The target is large ribosomal subunit protein bL17 from Shewanella loihica.

Target sequence: MRHRKSGRQLNRNSSHRQAMFRNMASSLVRHEVIKTTVAKAKELRRVVEPLITLAKSDSVANRRLAFARTRDAEVVGKLFNELGPRYQERPGGYTRILKCGLRTGDKAPMAYIELVGRPEAAEAVEEAAE

Starting nanobody, numbered sequentially: QVQLVESGGGLVQAGGSLRLSCAASGLTFDILLMAWFRRAPGKEREFVAAIILRVNDAYYADSVKGRFTISRDHAKNTVSLQMNSLRPEDTAVYYCAAVTNAYEMSPDDESTYNYWGQGTRVTVSA

Here is the predicted structure of the unmutated complex.
């Protein structure tokens, strides 16, 4: 029977998983679209969206926190200089997942995950219609 | 509010080709995914092809792979379905579909799409 210290087991597993998702989060911020498994895309959303929320309040403290989570100064720069301002008016939901079939070989379900929020010319027209 | 208009349907002999077009109007520029579905007489509507516009990546039903090609026209908000080597079983009403402002999308799932065209009829004679 595992004792009440299941947090130690989860912590060790979390460290390896967290490093993988840290690298994936950096890739998503840099490229704004990546292809991965559906399962990883859903988990990556949970990592990246809080970083973007953090970036909406630009401060030295918040930049340091983002660096602690990403370990990548270029990603921190893009988060605060580009993504924070881009999503300032959006309360959440900065990513979307597009399922795109099965990977050859192991048949893993694949998806693109991408950042939302490109300026919409249709937005201007649709808002005027409303 | 996106309106989809299909064109290019008609009568063609088996082995022939047709090119369907779908033009989106309503002045939206954030269409995420566009697709073709078809309904043959007496059957349920089925997936044919889809294109993920941001990455220009296409997805096909197994029954049309190698024969049909979906592509984005450089003219804005228009996609085409090039249908080659047509067979009588390709006879159906072909529908264009699109989705905007979604957070999860599956190209081959009919429920993904929130805009639909009226359909264009394709008849392939033996």
């Amino acid at each position: 029977m595992r004792h009440r210290k299941s947090g130690r087991q989860l912590n060790r597993n979390s460290s390896h998983r967290q490093a993988m998702f840290r690298n994936m989060a950096s890739s998503l911020v840099r490229h704004e679209v990546i292809k991965t498994t559906v399962a990883k895309a859903k988990e990556l959303r949970r990592v990246v969206e809080p970083l973007i929320t953090l970036a909406k309040s630009d401060s030295v403290a918040n930049r340091r926190l983002a660096f602690a989570r990403t370990r990548d100064a270029e990603v921190v720069g893009k988060l605060f200089n580009e993504l924070g301002p881009r999503y300032q008016e959006r309360p959440g939901g900065y990513t979307r997942i597009l399922k795109c079939g099965l990977r050859t070989g192991d048949k893993a379900p694949m998806a693109y995950i991408e950042l939302v929020g490109r300026p919409e010319a249709a937005e201007a027209v649709e808002e005027a219609a409303e | 509010q996106v309106q989809l208009v299909e064109s290019g349907g008609g009568l063609v002999q088996a082995g022939g080709s047709l090119r369907l077009s779908c033009a989106a109007s309503g002045l939206t520029f954030d269409i995420l995914l566009m697709a073709w579905f078809r309904r043959a007489p007496g059957k349920e509507r089925e997936f044919v092809a889809a294109i993920i516009l941001r990455v220009n990546d296409a997805y096909y039903a197994d029954s049309v792979k190698g024969r049909f090609t979906i592509s984005r026209d450089h003219a804005k908000n228009t996609v085409s379905l090039q249908m080659n080597s047509l067979r009588p079983e390709d006879t159906a009403v072909y529908y264009c579909a699109a989705v905007t402002n979604a957070y999860e999308m599956s190209p081959d799932d009919e429920s993904t799409y929130n805009y639909w065209g009226q359909g264009t009829r394709v008849t392939v004679s033996a």

All structures and binding outcomes here are computer predictions, not measurements.

## Variant 1: CDR3

Q: The binder takes valine in place of Ala102, aspartate in place of Tyr103 and isoleucine in place of Pro107. The old residues touch target Arg96, a patch including Arg45 and Ile97, and Lys99, respectively. Is predicted binding preserved?

A: Preserved and improved, making this the working design. The pose shifts: Asp103 forms a salt bridge with target Arg45, while Ile107 meets target Leu98 and Cys100 and hydrogen-bonds to Lys99's backbone. Unlike proline, isoleucine can donate that bond, which may contribute.

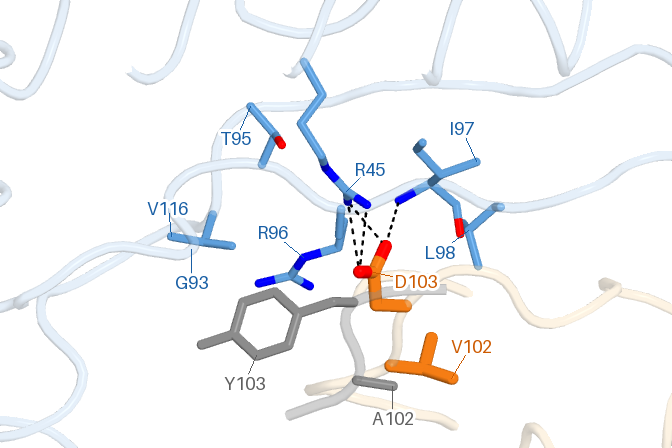
Aspartate in place of Tyr103 and valine in place of Ala102 (old gray, new orange), near target Arg45, Arg96 and Ile97 (blue). In every panel, a dashed line is a polar contact in that particular model; the text counts only contacts that most of the models share.

## Variant 2: CDR1

Q: Asp30 lies near the like-charged target Glu123, and Leu32 rests on target Arg96. Rate arginine in place of Asp30 with valine in place of Leu32: helps, hurts or neutral?

A: Hurts greatly, the model predicts. Arg30 finds no lasting partner, Val32 only grazes the target, and binder Thr100 and Asp103 lose hydrogen bonds. A loosened grip around target Arg96 may be responsible.

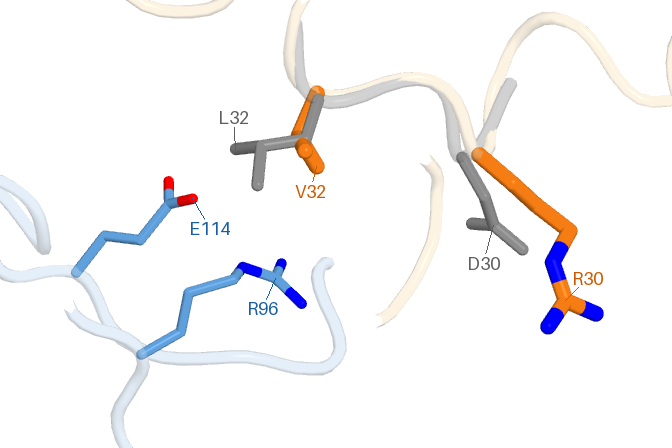
Valine in place of Leu32 and arginine in place of Asp30, with target Arg96 and Glu114.

## Variant 3: Position 57

Q: Asp57 hydrogen-bonds to target Tyr112. With phenylalanine in place of Asp57, how does the binder compare with the working design?

A: It is predicted to bind far worse. No reliable pose emerges, so contacts cannot explain why, though a phenyl ring cannot make that bond.

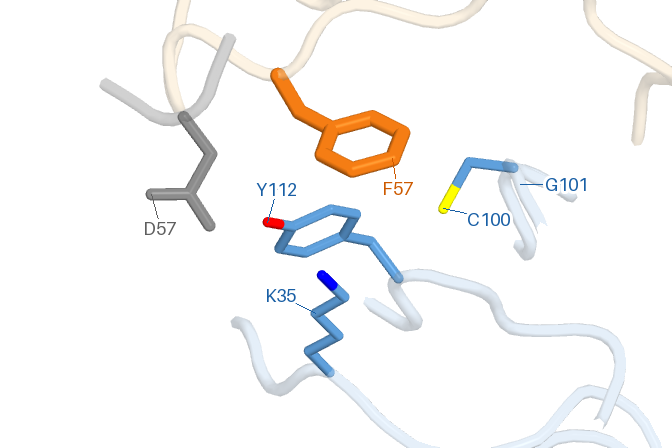
Phenylalanine in place of Asp57, with target Lys35 and Tyr112.

## Variant 4: CDR1

Q: Asp30 sits near target Glu123, and binder Leu33 touches target Leu98. With arginine in place of Asp30 and valine in place of Leu33, does the binder attach better?

A: Yes, in the prediction, and both substitutions join the working design. In a shifted pose, Arg30 pairs with target Glu120 and Asp57 with target Lys35, while binder Val33 only brushes Leu98. Trading repulsion for attraction plausibly helps, as may the smaller side chain.

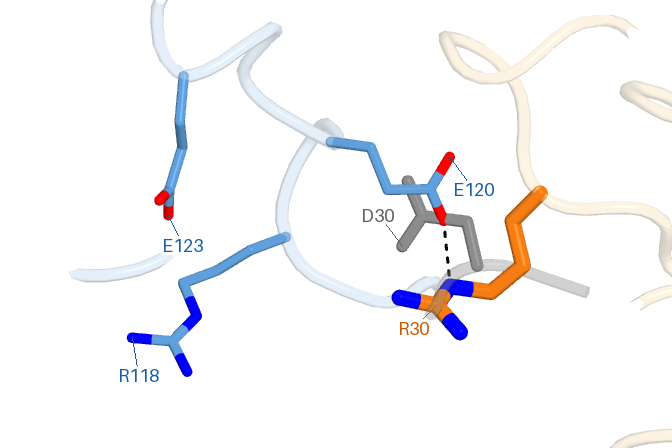
Arginine in place of Asp30, with target Arg118, Glu120 and Glu123.

## Variant 5: Positions 30 and 105

Q: Arg30 pairs with target Glu120; Met105 touches target Leu98 and bonds to the backbone on either side. Does asparagine in place of Arg30, with phenylalanine in place of Met105, favour or disfavour binding?

A: It strongly disfavours predicted binding. Phe105 keeps methionine's contacts, but Asn30 has no stable partner and binder Glu104 parts from target Lys42 and Lys99. Lost charge pairs may contribute.

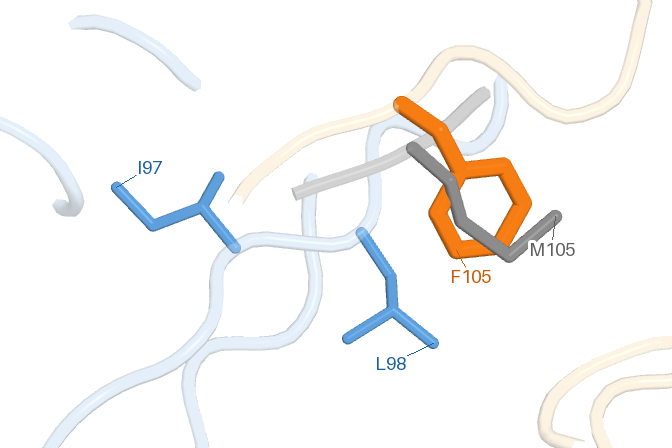
Phenylalanine in place of Met105, with target Ile97 and Leu98.

## Variant 6: Positions 29 and 52

Q: Phe29 has no lasting contact, while Ile52 lies against target Leu98 and Tyr112. Is binding preserved with asparagine in place of Phe29 and methionine in place of Ile52?

A: No, predicted binding is reduced. Asn29 hydrogen-bonds to target Glu120 and Glu127, and Met52 keeps isoleucine's partners. However, binder Asp57 and Tyr59 release target Lys35, perhaps outweighing the gains.

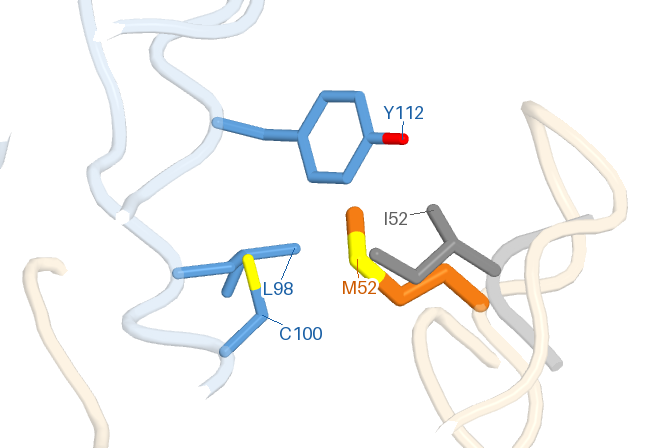
Methionine in place of Ile52, with target Leu98, Cys100 and Tyr112.

## Variant 7: CDR2 and CDR3

Q: Val55 touches target Val33 and Tyr112, Asp57 bonds to target Lys35 and Tyr112, and Asn101 skims target Arg96. How do alanine in place of Val55, valine in place of Asp57 and tryptophan in place of Asn101 rate?

A: They hurt modelled binding badly. The pose moves, Ala55 keeps only target Val33, Val57 loses the polar bonds, and Trp101 hardly reaches target Arg90. CDR2 probably loses both packing and charge pairing.

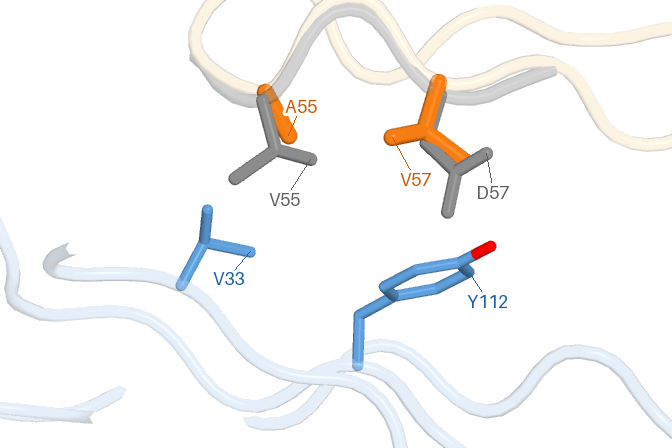
Valine in place of Asp57 and alanine in place of Val55, with target Val33 and Tyr112.

## Variant 8: Positions 28 and 105

Q: Thr28 lacks a regular partner, and Met105 lies along target Ile97 to Lys99. With isoleucine in place of Thr28 and glutamine in place of Met105, how does binding compare?

A: It is predicted to be comparable, so the working design stays. Ile28 remains unengaged, and Gln105 keeps only the backbone bond to target Lys99. New contacts, including binder Arg54 with target Glu32, may compensate.

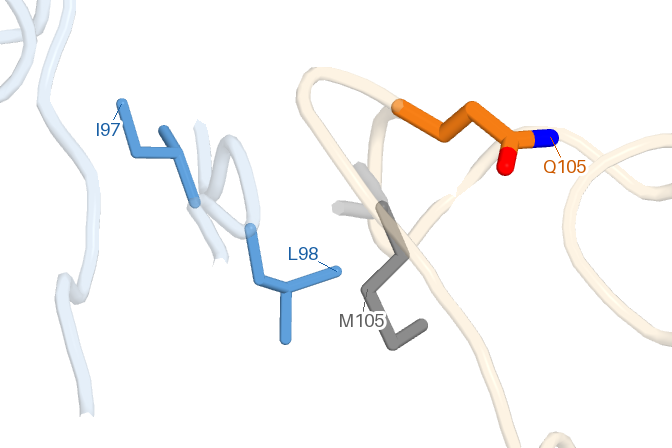
Glutamine in place of Met105, with target Ile97 and Leu98.

## Variant 9: Positions 59 and 104

Q: Tyr59 contacts target Lys35 and Cys100; Glu104 forms salt bridges with target Lys42, Arg45 and Lys99. Does the binder attach better with leucine in place of Tyr59 and tryptophan in place of Glu104?

A: No, it is expected to attach far less well. The model settles on no trustworthy pose, so blaming lost polar bonds or added bulk is conjecture.

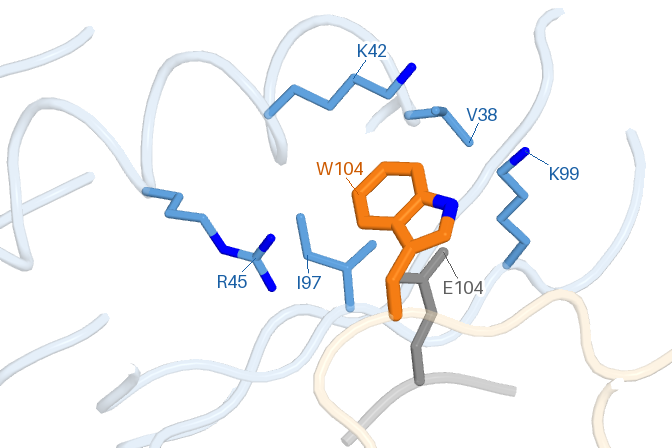
Tryptophan in place of Glu104, with target Lys42, Arg45 and Lys99.

## Variant 10: CDR1 and CDR3

Q: Arg30 pairs with target Glu120, binder Val33 brushes target Leu98, and Ile107 meets target Lys99 and Cys100. Do proline in place of Arg30, methionine in place of Val33 and leucine in place of Ile107 favour binding?

A: They sharply disfavour computed binding. Met33 reaches Leu98 and Leu107 keeps most contacts, but Pro30 has no steady partner. The pose shifts and binder Glu104 loses contacts, suggesting a disturbance beyond the substituted sites.

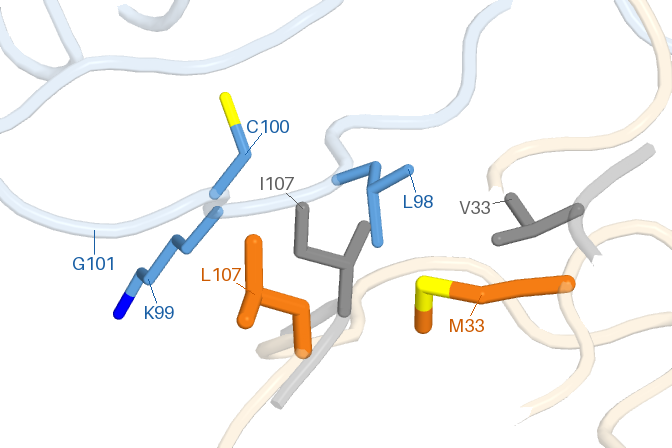
Leucine in place of Ile107 and methionine in place of binder Val33, with target Leu98, Lys99 and Cys100.

## Variant 11: Position 52

Q: Ile52 sits against target Leu98 and Tyr112. Is binding preserved with just methionine in place of Ile52?

A: No, the model has it reduced. Met52 keeps both partners and adds target Cys100, while binder Ile107 loses its packing against target Lys99. Branched isoleucine may fit better than a long, flexible chain.

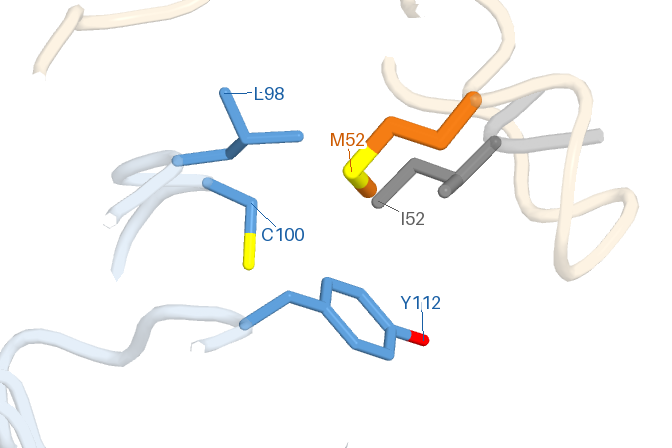
Methionine in place of Ile52, with target Leu98, Cys100 and Tyr112.

## Variant 12: CDR3 aromatics

Q: Asn101 and Ser106 graze target Arg96 and Lys99 respectively, while Glu104 pairs with the target's basic patch. How do tyrosine in place of Asn101, tyrosine in place of Glu104 and tryptophan in place of Ser106 rate?

A: They hurt predicted binding. Every ring finds target surface, but the pose shifts and binder Val102, Asp103 and Met105 lose backbone bonds to target Arg96 and Ile97. The added packing apparently cannot repay that.

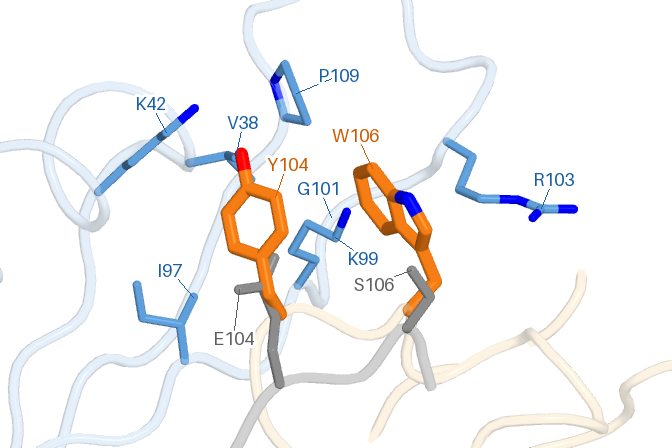
Tyrosine in place of Glu104 and tryptophan in place of Ser106, with target Val38, Lys42, Lys99 and Pro109.

## Variant 13: Position 104

Q: Glu104 pairs with target Lys42, Arg45 and Lys99. With phenylalanine in place of Glu104, how does the binder compare?

A: It binds comparably in the model and is not carried forward. Phe104 lies against target Val38, Lys42 and Ile97 and bonds to Ile97's backbone, seemingly offsetting the lost salt bridges.

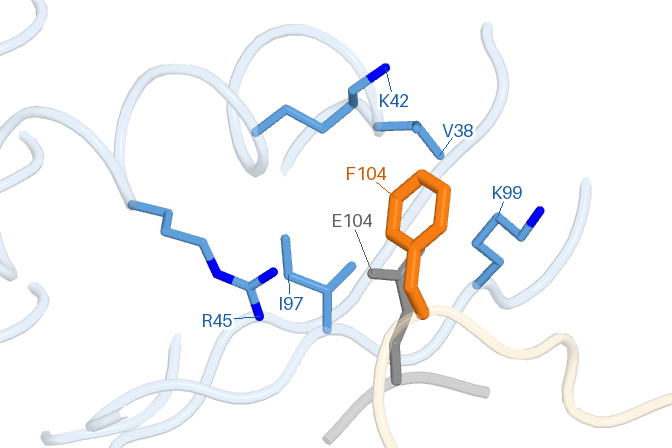
Phenylalanine in place of Glu104, with target Val38, Lys42 and Ile97.

## Variant 14: CDR3 acids

Q: Asp103 bonds to the backbone of target Ile97, and Ser106 skims target Lys99. Does the binder attach better with glutamate in place of Asp103 and aspartate in place of Ser106?

A: No, predicted attachment is about as before, and neither is kept. Glu103 pairs with target Arg45 and Asp106 touches Lys99, but binder Tyr59 releases target Lys35, possibly cancelling the gain.

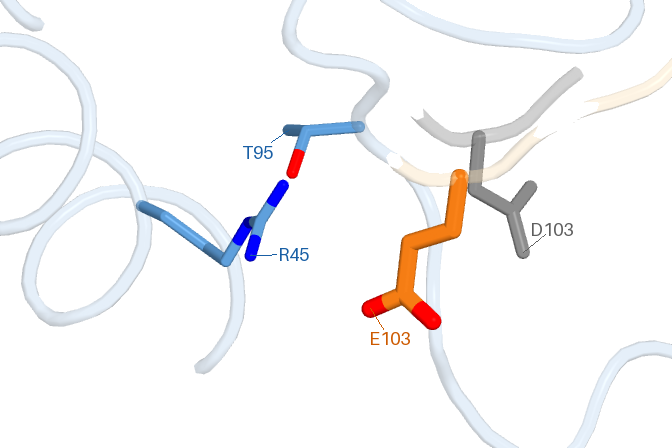
Glutamate in place of Asp103, with target Arg45 and Thr95.

## Variant 15: CDR2 and CDR3

Q: Arg54 pairs with target Glu114; Asn101 and Ser106 lightly touch target Arg96 and Lys99. Do isoleucine in place of Arg54 and aspartate in place of both Asn101 and Ser106 favour binding?

A: They disfavour modelled binding. Ile54 meets target Val33 and Glu114, Asp101 pairs with Arg96, and Asp106 touches Lys99. Losing salt bridges to target Glu114 and Lys35 may matter more.

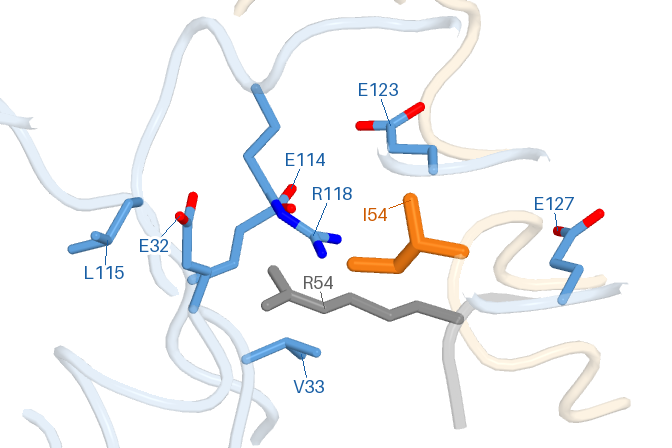
Isoleucine in place of Arg54, with target Glu32, Val33 and Glu114.

## Variant 16: Methionine at 32

Q: Leu32 rests on target Arg96. Is binding preserved with methionine in place of Leu32?

A: No, predicted binding is greatly reduced. Met32 adds contact with target Leu98, yet bonds elsewhere to target Lys35, Arg45 and Arg96 disappear. The longer chain may push neighbouring loops out of position.

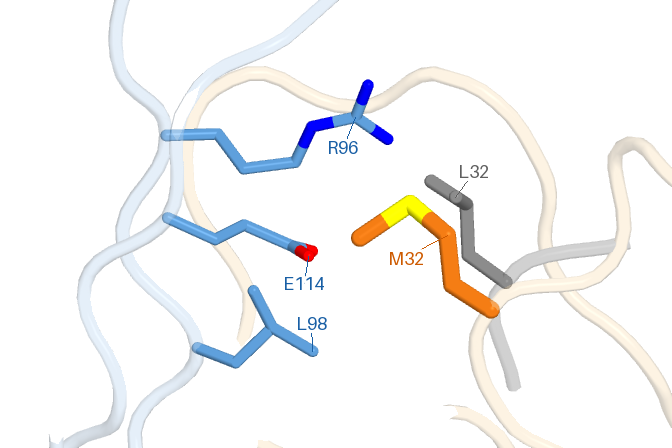
Methionine in place of Leu32, with target Arg96 and Leu98.

## Variant 17: Positions 52, 104 and 106

Q: Ile52 touches target Leu98 and Tyr112, Glu104 engages the basic patch, and Ser106 grazes target Lys99. How do methionine in place of Ile52, aspartate in place of Glu104 and glutamate in place of Ser106 rate?

A: They hurt computed binding. Glu106 touches Lys99, but Met52 loses Leu98 and the shorter Asp104 misses target Arg45. Met52, unfavourable alone, probably shares the blame.

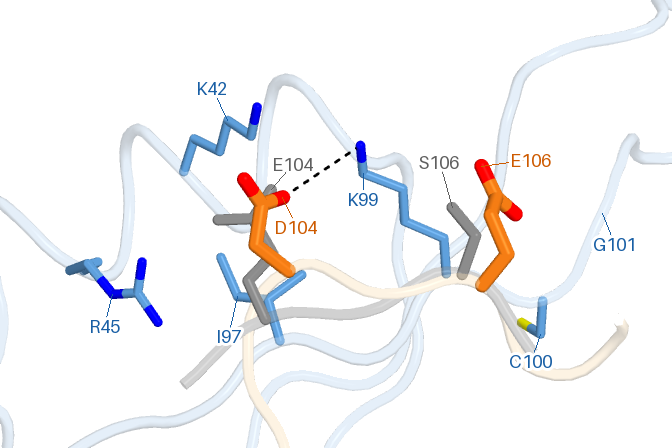
Aspartate in place of Glu104 and glutamate in place of Ser106, with target Lys42, Arg45 and Lys99.

## Variant 18: Valine at 32

Q: Leu32 contacts target Arg96. With valine in place of Leu32, how does the binder compare with the working design?

A: It is predicted to bind better, and the substitution stays. Val32 touches target Arg96 and Leu98, binder Val33 settles onto Leu98, and Arg54 pairs with target Glu32. This sequence differs from the much poorer variant 2 only at position 33, suggesting that Val32 needs a small neighbour.

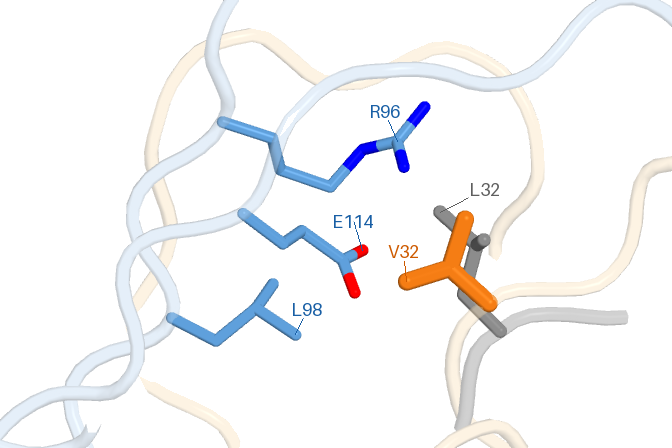
Valine in place of Leu32, with target Arg96, Leu98 and Glu114.

## What the predictions favour

The best design is variant 18, predicted to bind far better than the start, with a confidently modelled interface. It carries the new residues Arg30, Val32, Val33, Val102, Asp103 and Ile107.

Final sequence: QVQLVESGGGLVQAGGSLRLSCAASGLTFRIVVMAWFRRAPGKEREFVAAIILRVNDAYYADSVKGRFTISRDHAKNTVSLQMNSLRPEDTAVYYCAAVTNVDEMSIDDESTYNYWGQGTRVTVSA

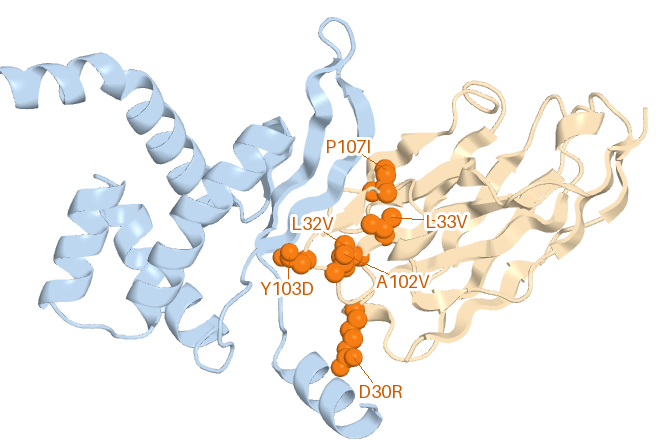
The final complex, with the target pale blue, the binder pale orange and changed side chains as orange spheres.

The predictions favour a CDR3 whose positions 102 to 107 make backbone hydrogen bonds along target Arg96 to Lys99, with an aliphatic residue at 107. Acids at 103 and 104 suit the patch of target Lys42, Arg45 and Lys99, although phenylalanine is tolerated at 104.

Compact, branched side chains at binder positions 32, 33, 52 and 55 suit the surface around target Leu98 and Tyr112. Beside them, the model favours Arg54 facing target Glu32 and Glu114, and Asp57 and Tyr59 holding target Lys35.

It disfavours methionine at 32 or 52, hydrophobic residues at 57 and several new CDR3 aromatics at once. Extra local contact often comes with losses elsewhere, and neighbours such as 32 and 33 are best judged together.